The target was a bacterial KTSC domain-containing protein: MQPYRNLAGNSGVEAFDILHDGIKVRFVSGGTYLYDYRVPGRARVEEMKQLARAGRGLSTYIAKFGAEYAERID

The starting binder was a nanobody (VHH) of 119 residues: EVQLLESGGGEVQPGGSLRLSCAASGFTGRYTYMSWYRQAPGKQREWVSVIDSFGNIEYAESVKGRFTISRDNAKNTLYLQMSSLRAEDTAVYYCAKFIIGRGFPERYWGQGTLVTVKP

Predicted structure:
Amino acid sequence: MQPYRNLAGNSGVEAFDILHDGIKVRFVSGGTYLYDYRVPGRARVEEMKQLARAGRGLSTYIAKFGAEYAERID
Amino acid sequence: EVQLLESGGGEVQPGGSLRLSCAASGFTGRYTYMSWYRQAPGKQREWVSVIDSFGNIEYAESVKGRFTISRDNAKNTLYLQMSSLRAEDTAVYYCAKFIIGRGFPERYWGQGTLVTVKP
């Protein structure tokens, strides 16, 4: 997994892993969660990838859109 | 335990103002987001505004300049001040809390309060 840069200094996202049709997100709480084109869908996943790469805004985006994860991977 | 209760909904004329309140209880931590959503009849629920525990605020484009989110930490209450109301603002408004840092991402919803903007 790639560290989330957390450029704003206020995110609860720790790390991420970008997949072809999804993104895995690890939170400071410990869980790893898959978001994919099935859940929450392509538009949400592609925006999450952009924010993850930018290191800013990912956790707020998840909060705003109630993005459902497809699966907890742990 | 997290509990959320909205109030302040009612009927209002176009151009009018209304303030919604959300009485919150339970956990508030470093990575907590408080939000307003709304759901008009026959439509999907849509995000309206968010405030995080650091005081950062965002609004949906459709409400920018008309709605103001705020909170009173002493009263543990979230507010949505709505002004310049339009017919398309008619909806059930929901308060929500999103929490990171307690084992899994958690989301909690209130039961909603109805806002009707009469023509």

The site combined a helical stretch of the target from Ser59 to Phe65, a loop around Asn10, and a strand surface bearing Phe27 and Tyr33. The nanobody met it with all three CDRs and part of its framework. Numbering runs sequentially along each chain, not by an antibody scheme, and both chains have a Tyr33. Every structure and outcome here came from computation, not from measurement at the bench. Each design was compared with the parent sequence, meaning the best one up to that point.

## Design 1: Pro105 to Ile

Pro105 to Ile yielded a binder predicted to grip the target far less firmly than the parent sequence. The proline, in CDR3, had rested against target Phe27 and Tyr33, and the mutant could not be placed reliably. Isoleucine is a reasonable partner for aromatic rings, so the contacts did not explain the loss. Proline was kept.

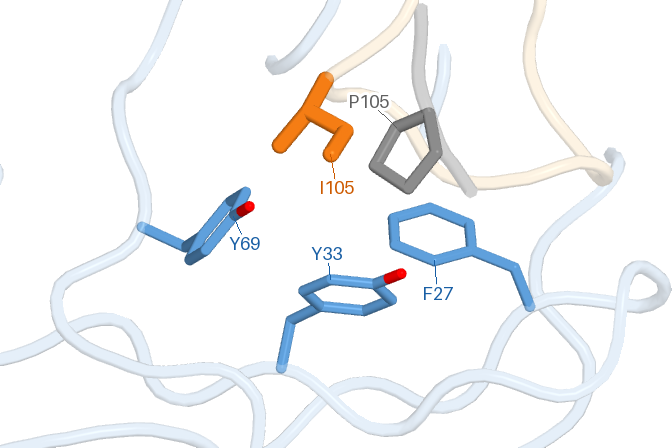
Pro105 to Ile, laid onto the parent's pose, with the old side chain gray, the new one orange, and target Phe27, Tyr33 and Tyr69 blue. Each close-up shows one of several predicted models, with close polar atoms joined by dashes; a bond that most other predictions lack is treated as absent in the text.

## Design 2: Tyr33 to Asp and Phe54 to Thr

Once Tyr33 to Asp and Phe54 to Thr were introduced, the nanobody became a much weaker binder in the prediction. Its Tyr33, in CDR1, had hydrogen-bonded to target Ser59 and lain against Ser59, Thr60 and Ala63, while Phe54 in CDR2 covered target Asn10. Without these rings no convincing complex emerged. Neither mutation could be blamed alone, and both were dropped.

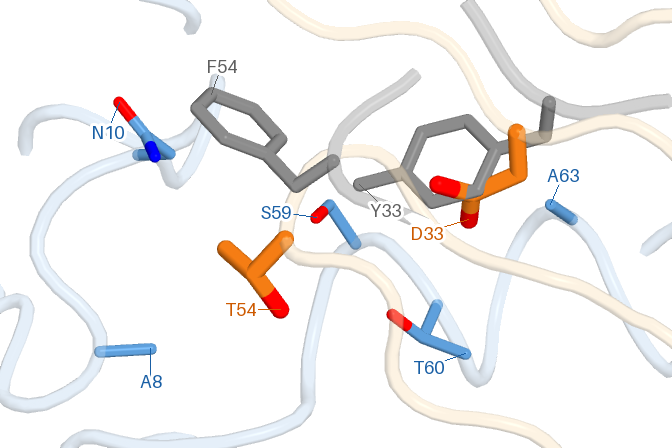
Tyr33 to Asp and Phe54 to Thr, with target Asn10, Ser59, Thr60 and Ala63.

## Design 3: Phe98 to Leu

Phe98 to Leu was a large loss for predicted binding. This CDR3 ring had pressed against target Ile62 and Ala63, and the mutant had no dependable binding mode. Leucine is also hydrophobic, which suggested that the helix needed the ring's reach or flat face.

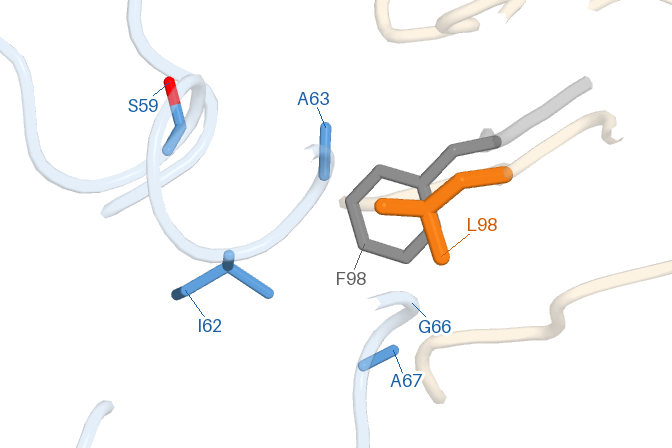
Phe98 to Leu beside target Ile62, Ala63 and Ala67.

## Design 4: Phe54 to Gln

Grafting Phe54 to Gln onto the parent sequence loosened its modelled grip. Glutamine stayed against target Asn10 and hydrogen-bonded to it, and binder Asp52 gained a bond to the same residue. Such bonds compete with water and may have been worth less than the cover of an aromatic ring. Phe54 remained.

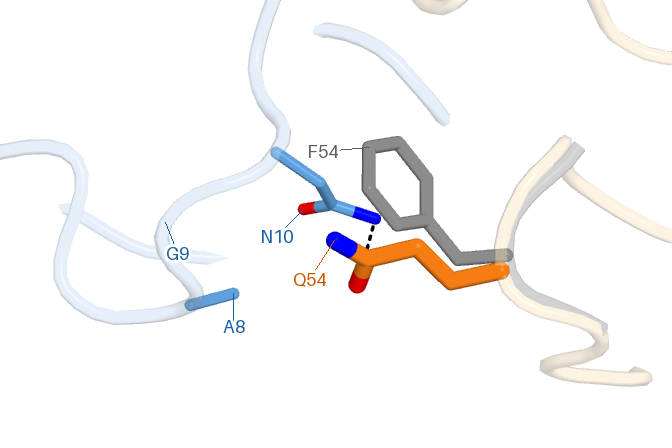
Phe54 to Gln near target Ala8, Gly9 and Asn10.

## Design 5: Gly101 to Tyr and Arg107 to Val

The computed consequence of Gly101 to Tyr with Arg107 to Val was greatly weakened binding. In CDR3, Gly101 had only grazed target Val28 and Ser29, whereas Arg107 had hydrogen-bonded to the target backbone at Ile62 and Ala63 and leaned on Gly66. The mutant's placement was uncertain. Valine's side chain cannot make those bonds, and tyrosine may have crowded the loop, but the effects could not be separated.

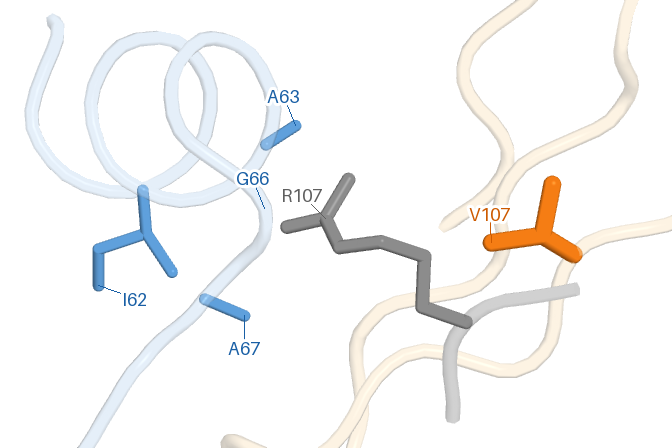
Arg107 to Val with target Ile62, Ala63, Gly66 and Ala67.

## Design 6: Phe104 to Arg

Phe104 to Arg probably improved binding, according to the prediction. The phenylalanine, in CDR3, had merely brushed target Ser29, Tyr33 and Arg72. Arginine settled against target Tyr33 and hydrogen-bonded to it through its own backbone. The benefit could have come from that closer fit or from removing a poorly buried hydrophobic ring. Arg104 was carried forward.

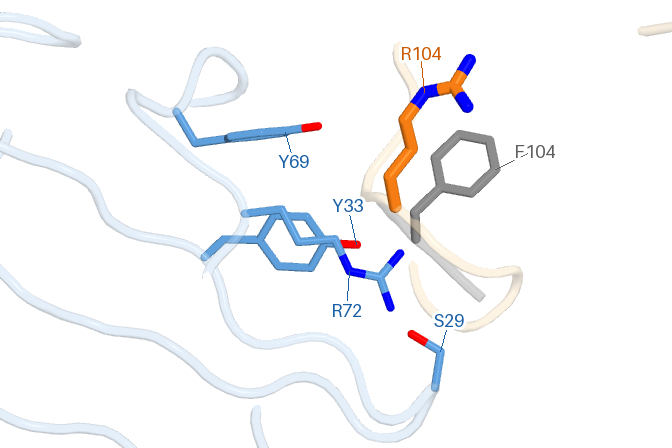
Phe104 to Arg among target Ser29, Tyr33, Tyr69 and Arg72.

## Design 7: Tyr33 to His

Tyr33 to His gave a binder expected to hold the target much less firmly than the new parent sequence. Histidine still lay against target Ser59, Thr60 and Ala63, but its hydrogen bond moved from Ser59 to Thr60. Farther off, binder Arg104 lost its bond to target Tyr33, and binder Pro105 left target Tyr69. The shorter side chain perhaps could not reach Ser59, letting the nanobody sit differently.

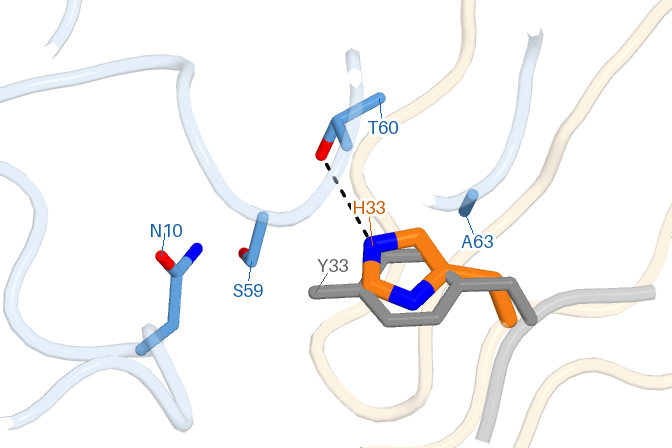
Binder Tyr33 to His against target Ser59, Thr60 and Ala63.

## Design 8: Gly103 to Lys and Arg107 to Lys

With Gly103 to Lys and Arg107 to Lys in place, the nanobody was predicted to be a weaker binder. The backbone of Gly103, in CDR3, had hydrogen-bonded to target Ser29, but lysine there made only glancing contact. Lys107 kept the bond to the backbone of target Ala63 and lost that to Ile62, plausibly because an amine spans less than arginine's guanidinium group. Either change could have been responsible, and neither was kept.

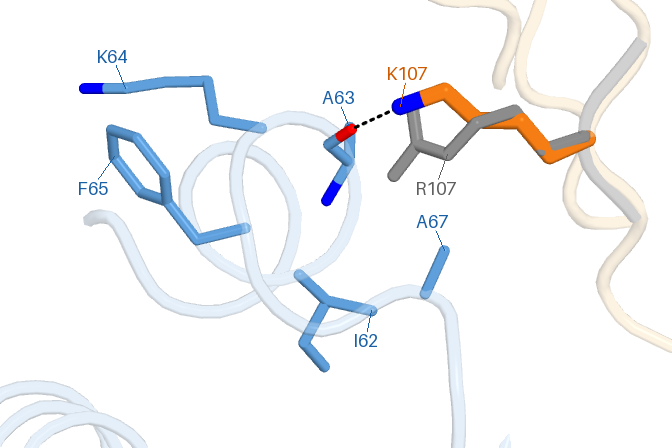
Arg107 to Lys beside target Ile62, Ala63 and Ala67.

## Design 9: Arg107 to Trp

Arg107 to Trp was a heavy loss for modelled binding. Tryptophan spread over target Ile62, Ala63, Gly66 and Ala67 but made none of arginine's hydrogen bonds to the backbone. CDR3 also lost its bond to target Tyr33 and its contact with Tyr69. The target's backbone carbonyls apparently needed a well-aimed donor, and covering them was no substitute.

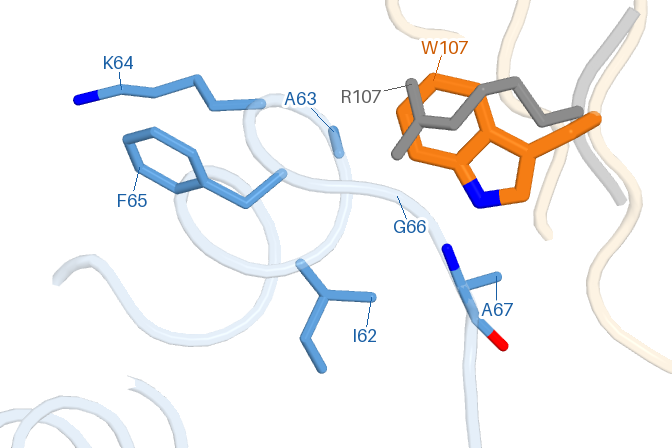
Arg107 to Trp along the target from Ile62 to Ala67.

## Design 10: Arg104 to Gly

Putting Arg104 to Gly into the parent sequence left its predicted grip about the same. Glycine gave up the packing and the hydrogen bond at target Tyr33, while the backbone of binder Gly101 picked up a bond to target Ser29. This suggested that the earlier gain owed more to removing phenylalanine than to adding arginine, although the new bond may have compensated. Arg104 stayed.

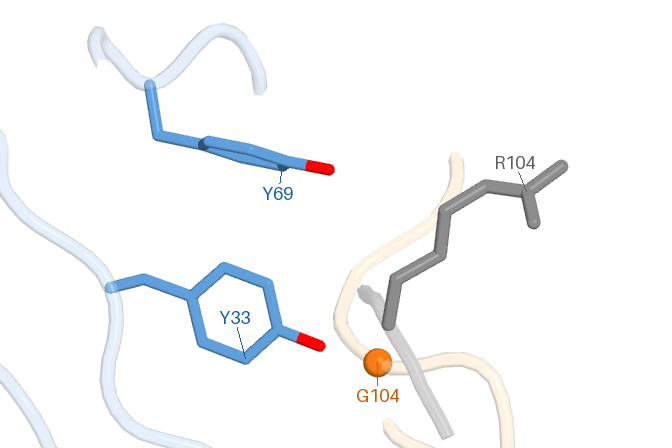
Arg104 to Gly near target Tyr33 and Tyr69.

## Design 11: Pro105 to Leu

The result of Pro105 to Leu was essentially preserved binding in the computation. Leucine kept proline's contacts with target Phe27 and Tyr33, though not Tyr69, and its backbone, which has the amide hydrogen proline lacks, bonded to that Tyr33. Binder Gly103 gained a backbone bond to target Arg72, while binder Arg104 let go of target Tyr33. The exchanges seemed to cancel, and proline was retained.

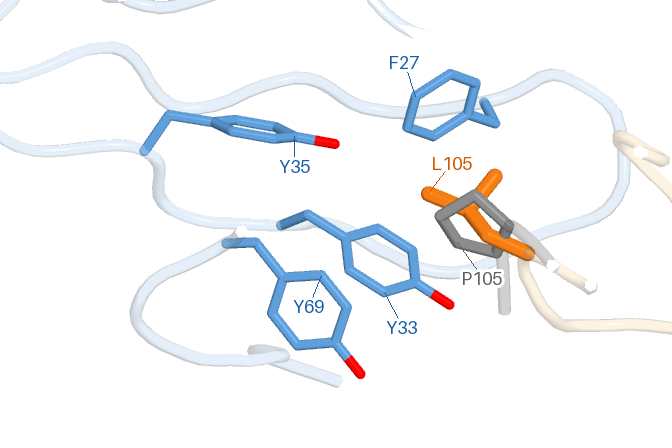
Pro105 to Leu with target Phe27, Tyr33, Tyr35 and Tyr69.

## Design 12: Gly103 to Tyr

Gly103 to Tyr was predicted to impair binding severely. The backbone hydrogen bond at this position switched from target Ser29 to Arg72, binder Gly101 bonded to Ser29 instead, and binder Pro105 lost touch with target Tyr69. The ring gained no packing of its own. Glycine's small size or flexibility probably helped the loop lie along the target.

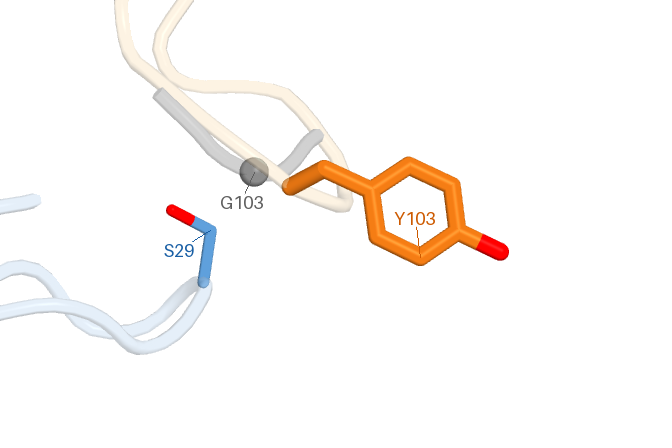
Gly103 to Tyr next to target Ser29.

## Design 13: Tyr31 to Met

Tyr31 to Met produced a binder with a far weaker computed grip than the parent sequence. This CDR1 tyrosine had lain across target Asn10, Ser11, Gly12 and Val28, and without it no trustworthy complex was found. A broad, rigid ring likely suited this patch of mostly small residues better than a flexible chain did.

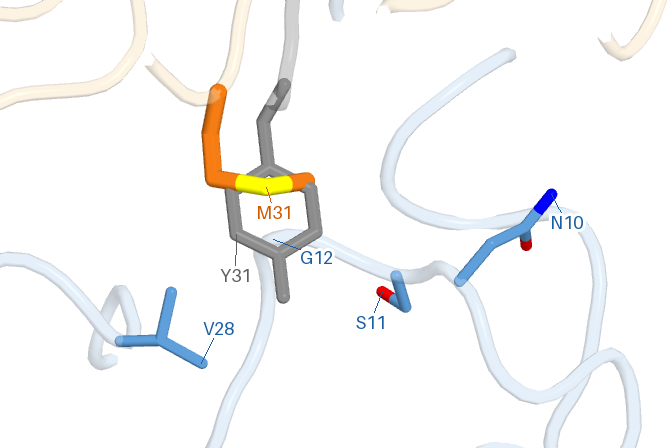
Tyr31 to Met over target Asn10, Ser11, Gly12 and Val28.

## Design 14: Phe98 to Ile

Once Phe98 to Ile was made, the nanobody became a weaker binder as modelled. Phenylalanine had reached target Ile62, Ala63 and Ala67, but isoleucine reached only Ala63, and CDR3 lost contacts with target Gly12 and Tyr69. New hydrogen bonds from binder Arg30 and Asp52 to target Gly9 and Asn10, respectively, did not make up the difference. Like leucine, isoleucine seemed too small to replace the ring.

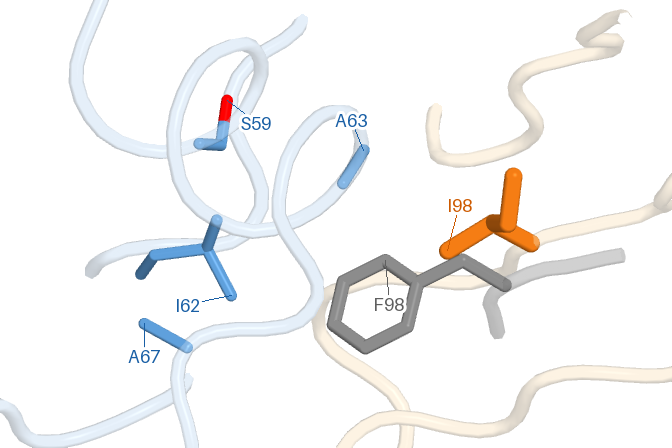
Phe98 to Ile facing target Ile62, Ala63 and Ala67.

## Design 15: Pro105 to Ile and Arg107 to Tyr

Pro105 to Ile together with Arg107 to Tyr was a gain for predicted binding. Ile105 kept the contacts with target Phe27, Tyr33 and Tyr69 and made a backbone bond to that Tyr33, from which binder Arg104 withdrew. Binder Gly103 gained a bond to target Arg72. Tyr107 lay on target Gly66 and Ala67 and hydrogen-bonded to the backbone at Ile62 and Gly66, where arginine had used Ile62 and Ala63. Unlike tryptophan, it supplied a ring while still bonding to the backbone.

Ile105 alone had fared very badly in the starting sequence, so its effect presumably depended on its neighbours at 104 and 107. Neither mutation could be credited separately, and both entered the parent sequence.

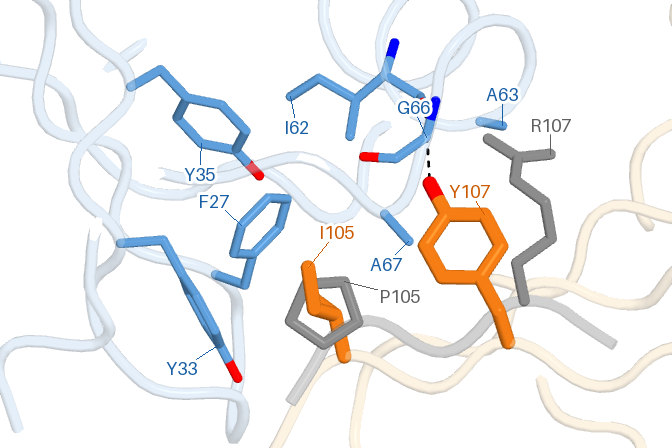
Pro105 to Ile and Arg107 to Tyr, with target Phe27, Tyr33, Ile62, Gly66 and Ala67.

## Design 16: Tyr33 to Trp and Gly103 to Asn

Grafting Tyr33 to Trp and Gly103 to Asn onto this parent sequence greatly loosened its expected grip. Binder Tyr33 had hydrogen-bonded to target Ser59, and the Gly103 backbone to target Ser29 and Arg72. The mutant found no well-defined position. Tryptophan lacks the hydroxyl and asparagine restricts the backbone more than glycine, so either could have done the damage.

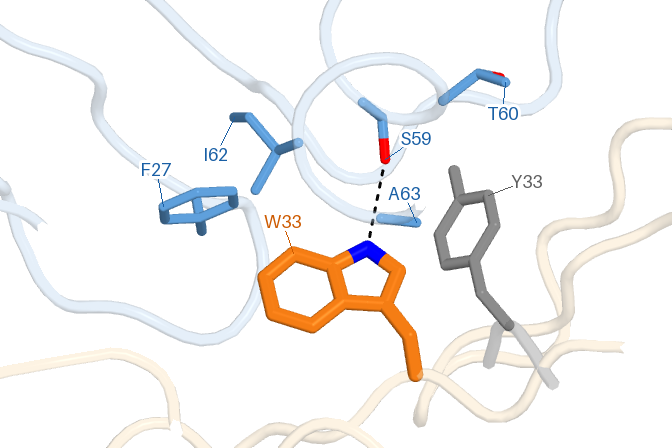
Binder Tyr33 to Trp with target Ser59, Thr60, Ile62 and Ala63.

## Design 17: Val50 to Ile

The predicted consequence of Val50 to Ile was strengthened binding. In the parent sequence this CDR2 valine had scarcely reached target Thr60 and Lys64. Isoleucine packed against both, and against Ala63 as well. Its extra carbon probably filled a gap beside the helix while preserving valine's branched shape. Ile50 was carried forward.

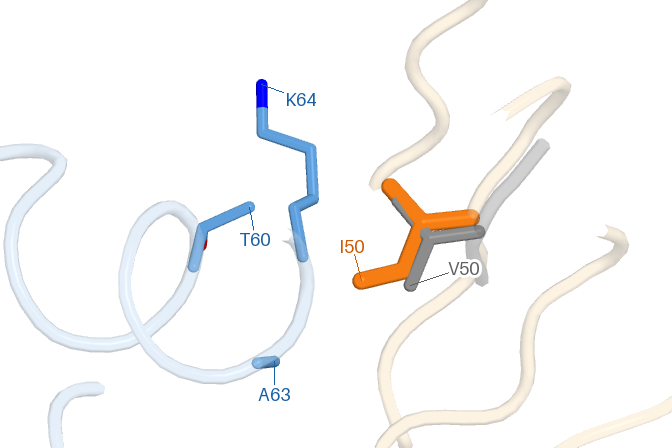
Val50 to Ile against target Thr60, Ala63 and Lys64.

## Design 18: Phe98 to Asn and Arg104 to Gln

Phe98 to Asn with Arg104 to Gln probably impaired binding, by a wide computed margin. Asn98 gave up the ring's packing on target Ile62 and only skimmed Ala63, while position 104 was peripheral before and after. Contacts shifted elsewhere, with binder Ile50 leaving target Ala63 and binder Ile105 leaving target Phe27. The earlier single mutations made position 98 the likelier cause, though this pair did not isolate it.

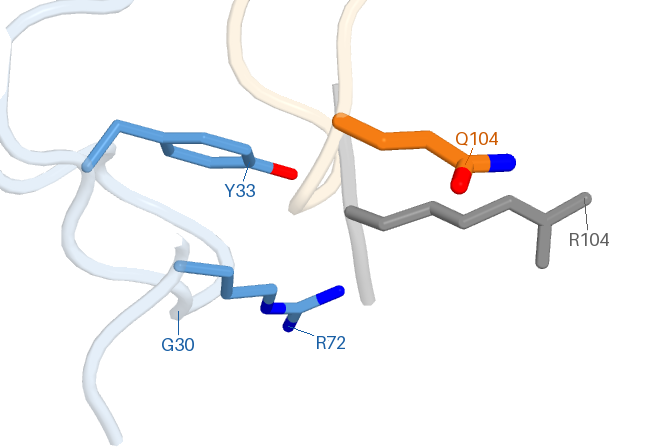
Arg104 to Gln near target Gly30, Tyr33 and Arg72.

## Design 19: Tyr33 to Arg

Tyr33 to Arg yielded a binder predicted to grip far less firmly than the parent sequence, with no reliable placement on the target. Arginine can donate hydrogen bonds, but its flexible, charged chain presumably could not mimic a ring lying on target Thr60 and Ala63 with a hydroxyl held at Ser59. Tyrosine was kept.

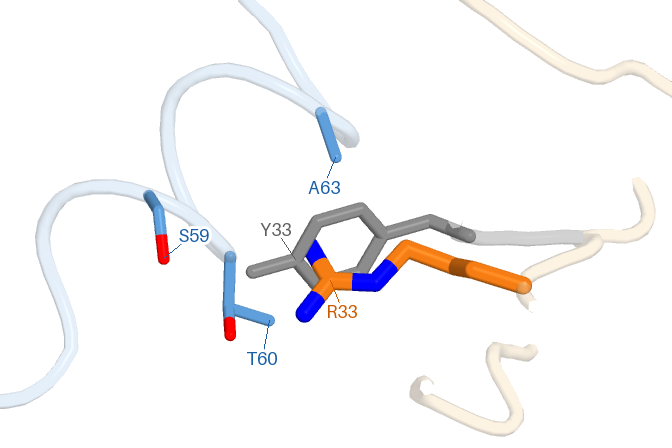
Binder Tyr33 to Arg, laid onto the parent's pose, with target Ser59, Thr60 and Ala63.

## The final sequence

The best overall was design 17, which carried Val50 to Ile, Phe104 to Arg, Pro105 to Ile and Arg107 to Tyr. Its interface was modelled with confidence, and it was predicted to bind far better than the starting nanobody.

Its sequence was: EVQLLESGGGEVQPGGSLRLSCAASGFTGRYTYMSWYRQAPGKQREWVSIIDSFGNIEYAESVKGRFTISRDNAKNTLYLQMSSLRAEDTAVYYCAKFIIGRGRIEYYWGQGTLVTVKP

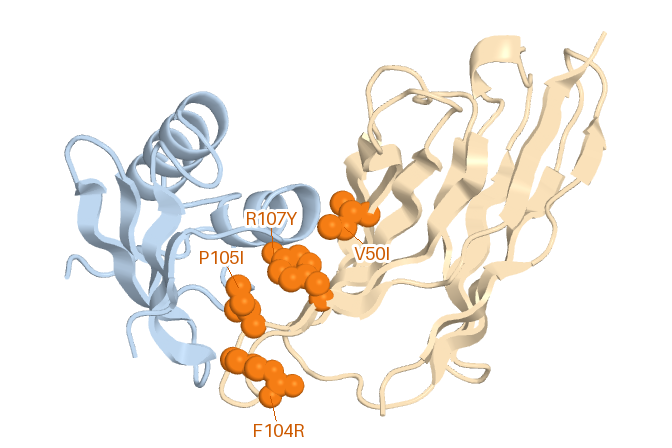
The whole final complex, with the target pale blue, the binder pale orange and the side chains that differ from the start as orange spheres.

## What this target wanted from a binder

The predictions favored an aromatic core on the binder: Tyr31 across the target's Asn10 loop, Tyr33 on the helix with a bond to Ser59, and Phe98 against Ile62 and Ala63. Every design that replaced one of these fared worse, and Phe54 also outperformed glutamine over target Asn10. Along the helix, the preferred binder had isoleucine at 50 for closer packing and, at 107, a side chain that both packed and hydrogen-bonded to the target backbone, best seen with Tyr107 alongside Ile105. Binder Tyr37, Trp47 and Glu58 engaged target Lys64, and binder Ile100 met target Gly12 and Phe27, but none of these was varied.

Near the target's strands, the predictions favored glycine at binder position 103 and a nonpolar residue at 105, chosen together with its neighbours. At 104, arginine beat a loosely held phenylalanine, and glycine did about as well as arginine. The predictions argued against shrinking the core rings, adding bulk at 103, giving up the hydrogen bonds at 107, and assuming that a new polar contact would repay the loss of a well-seated ring.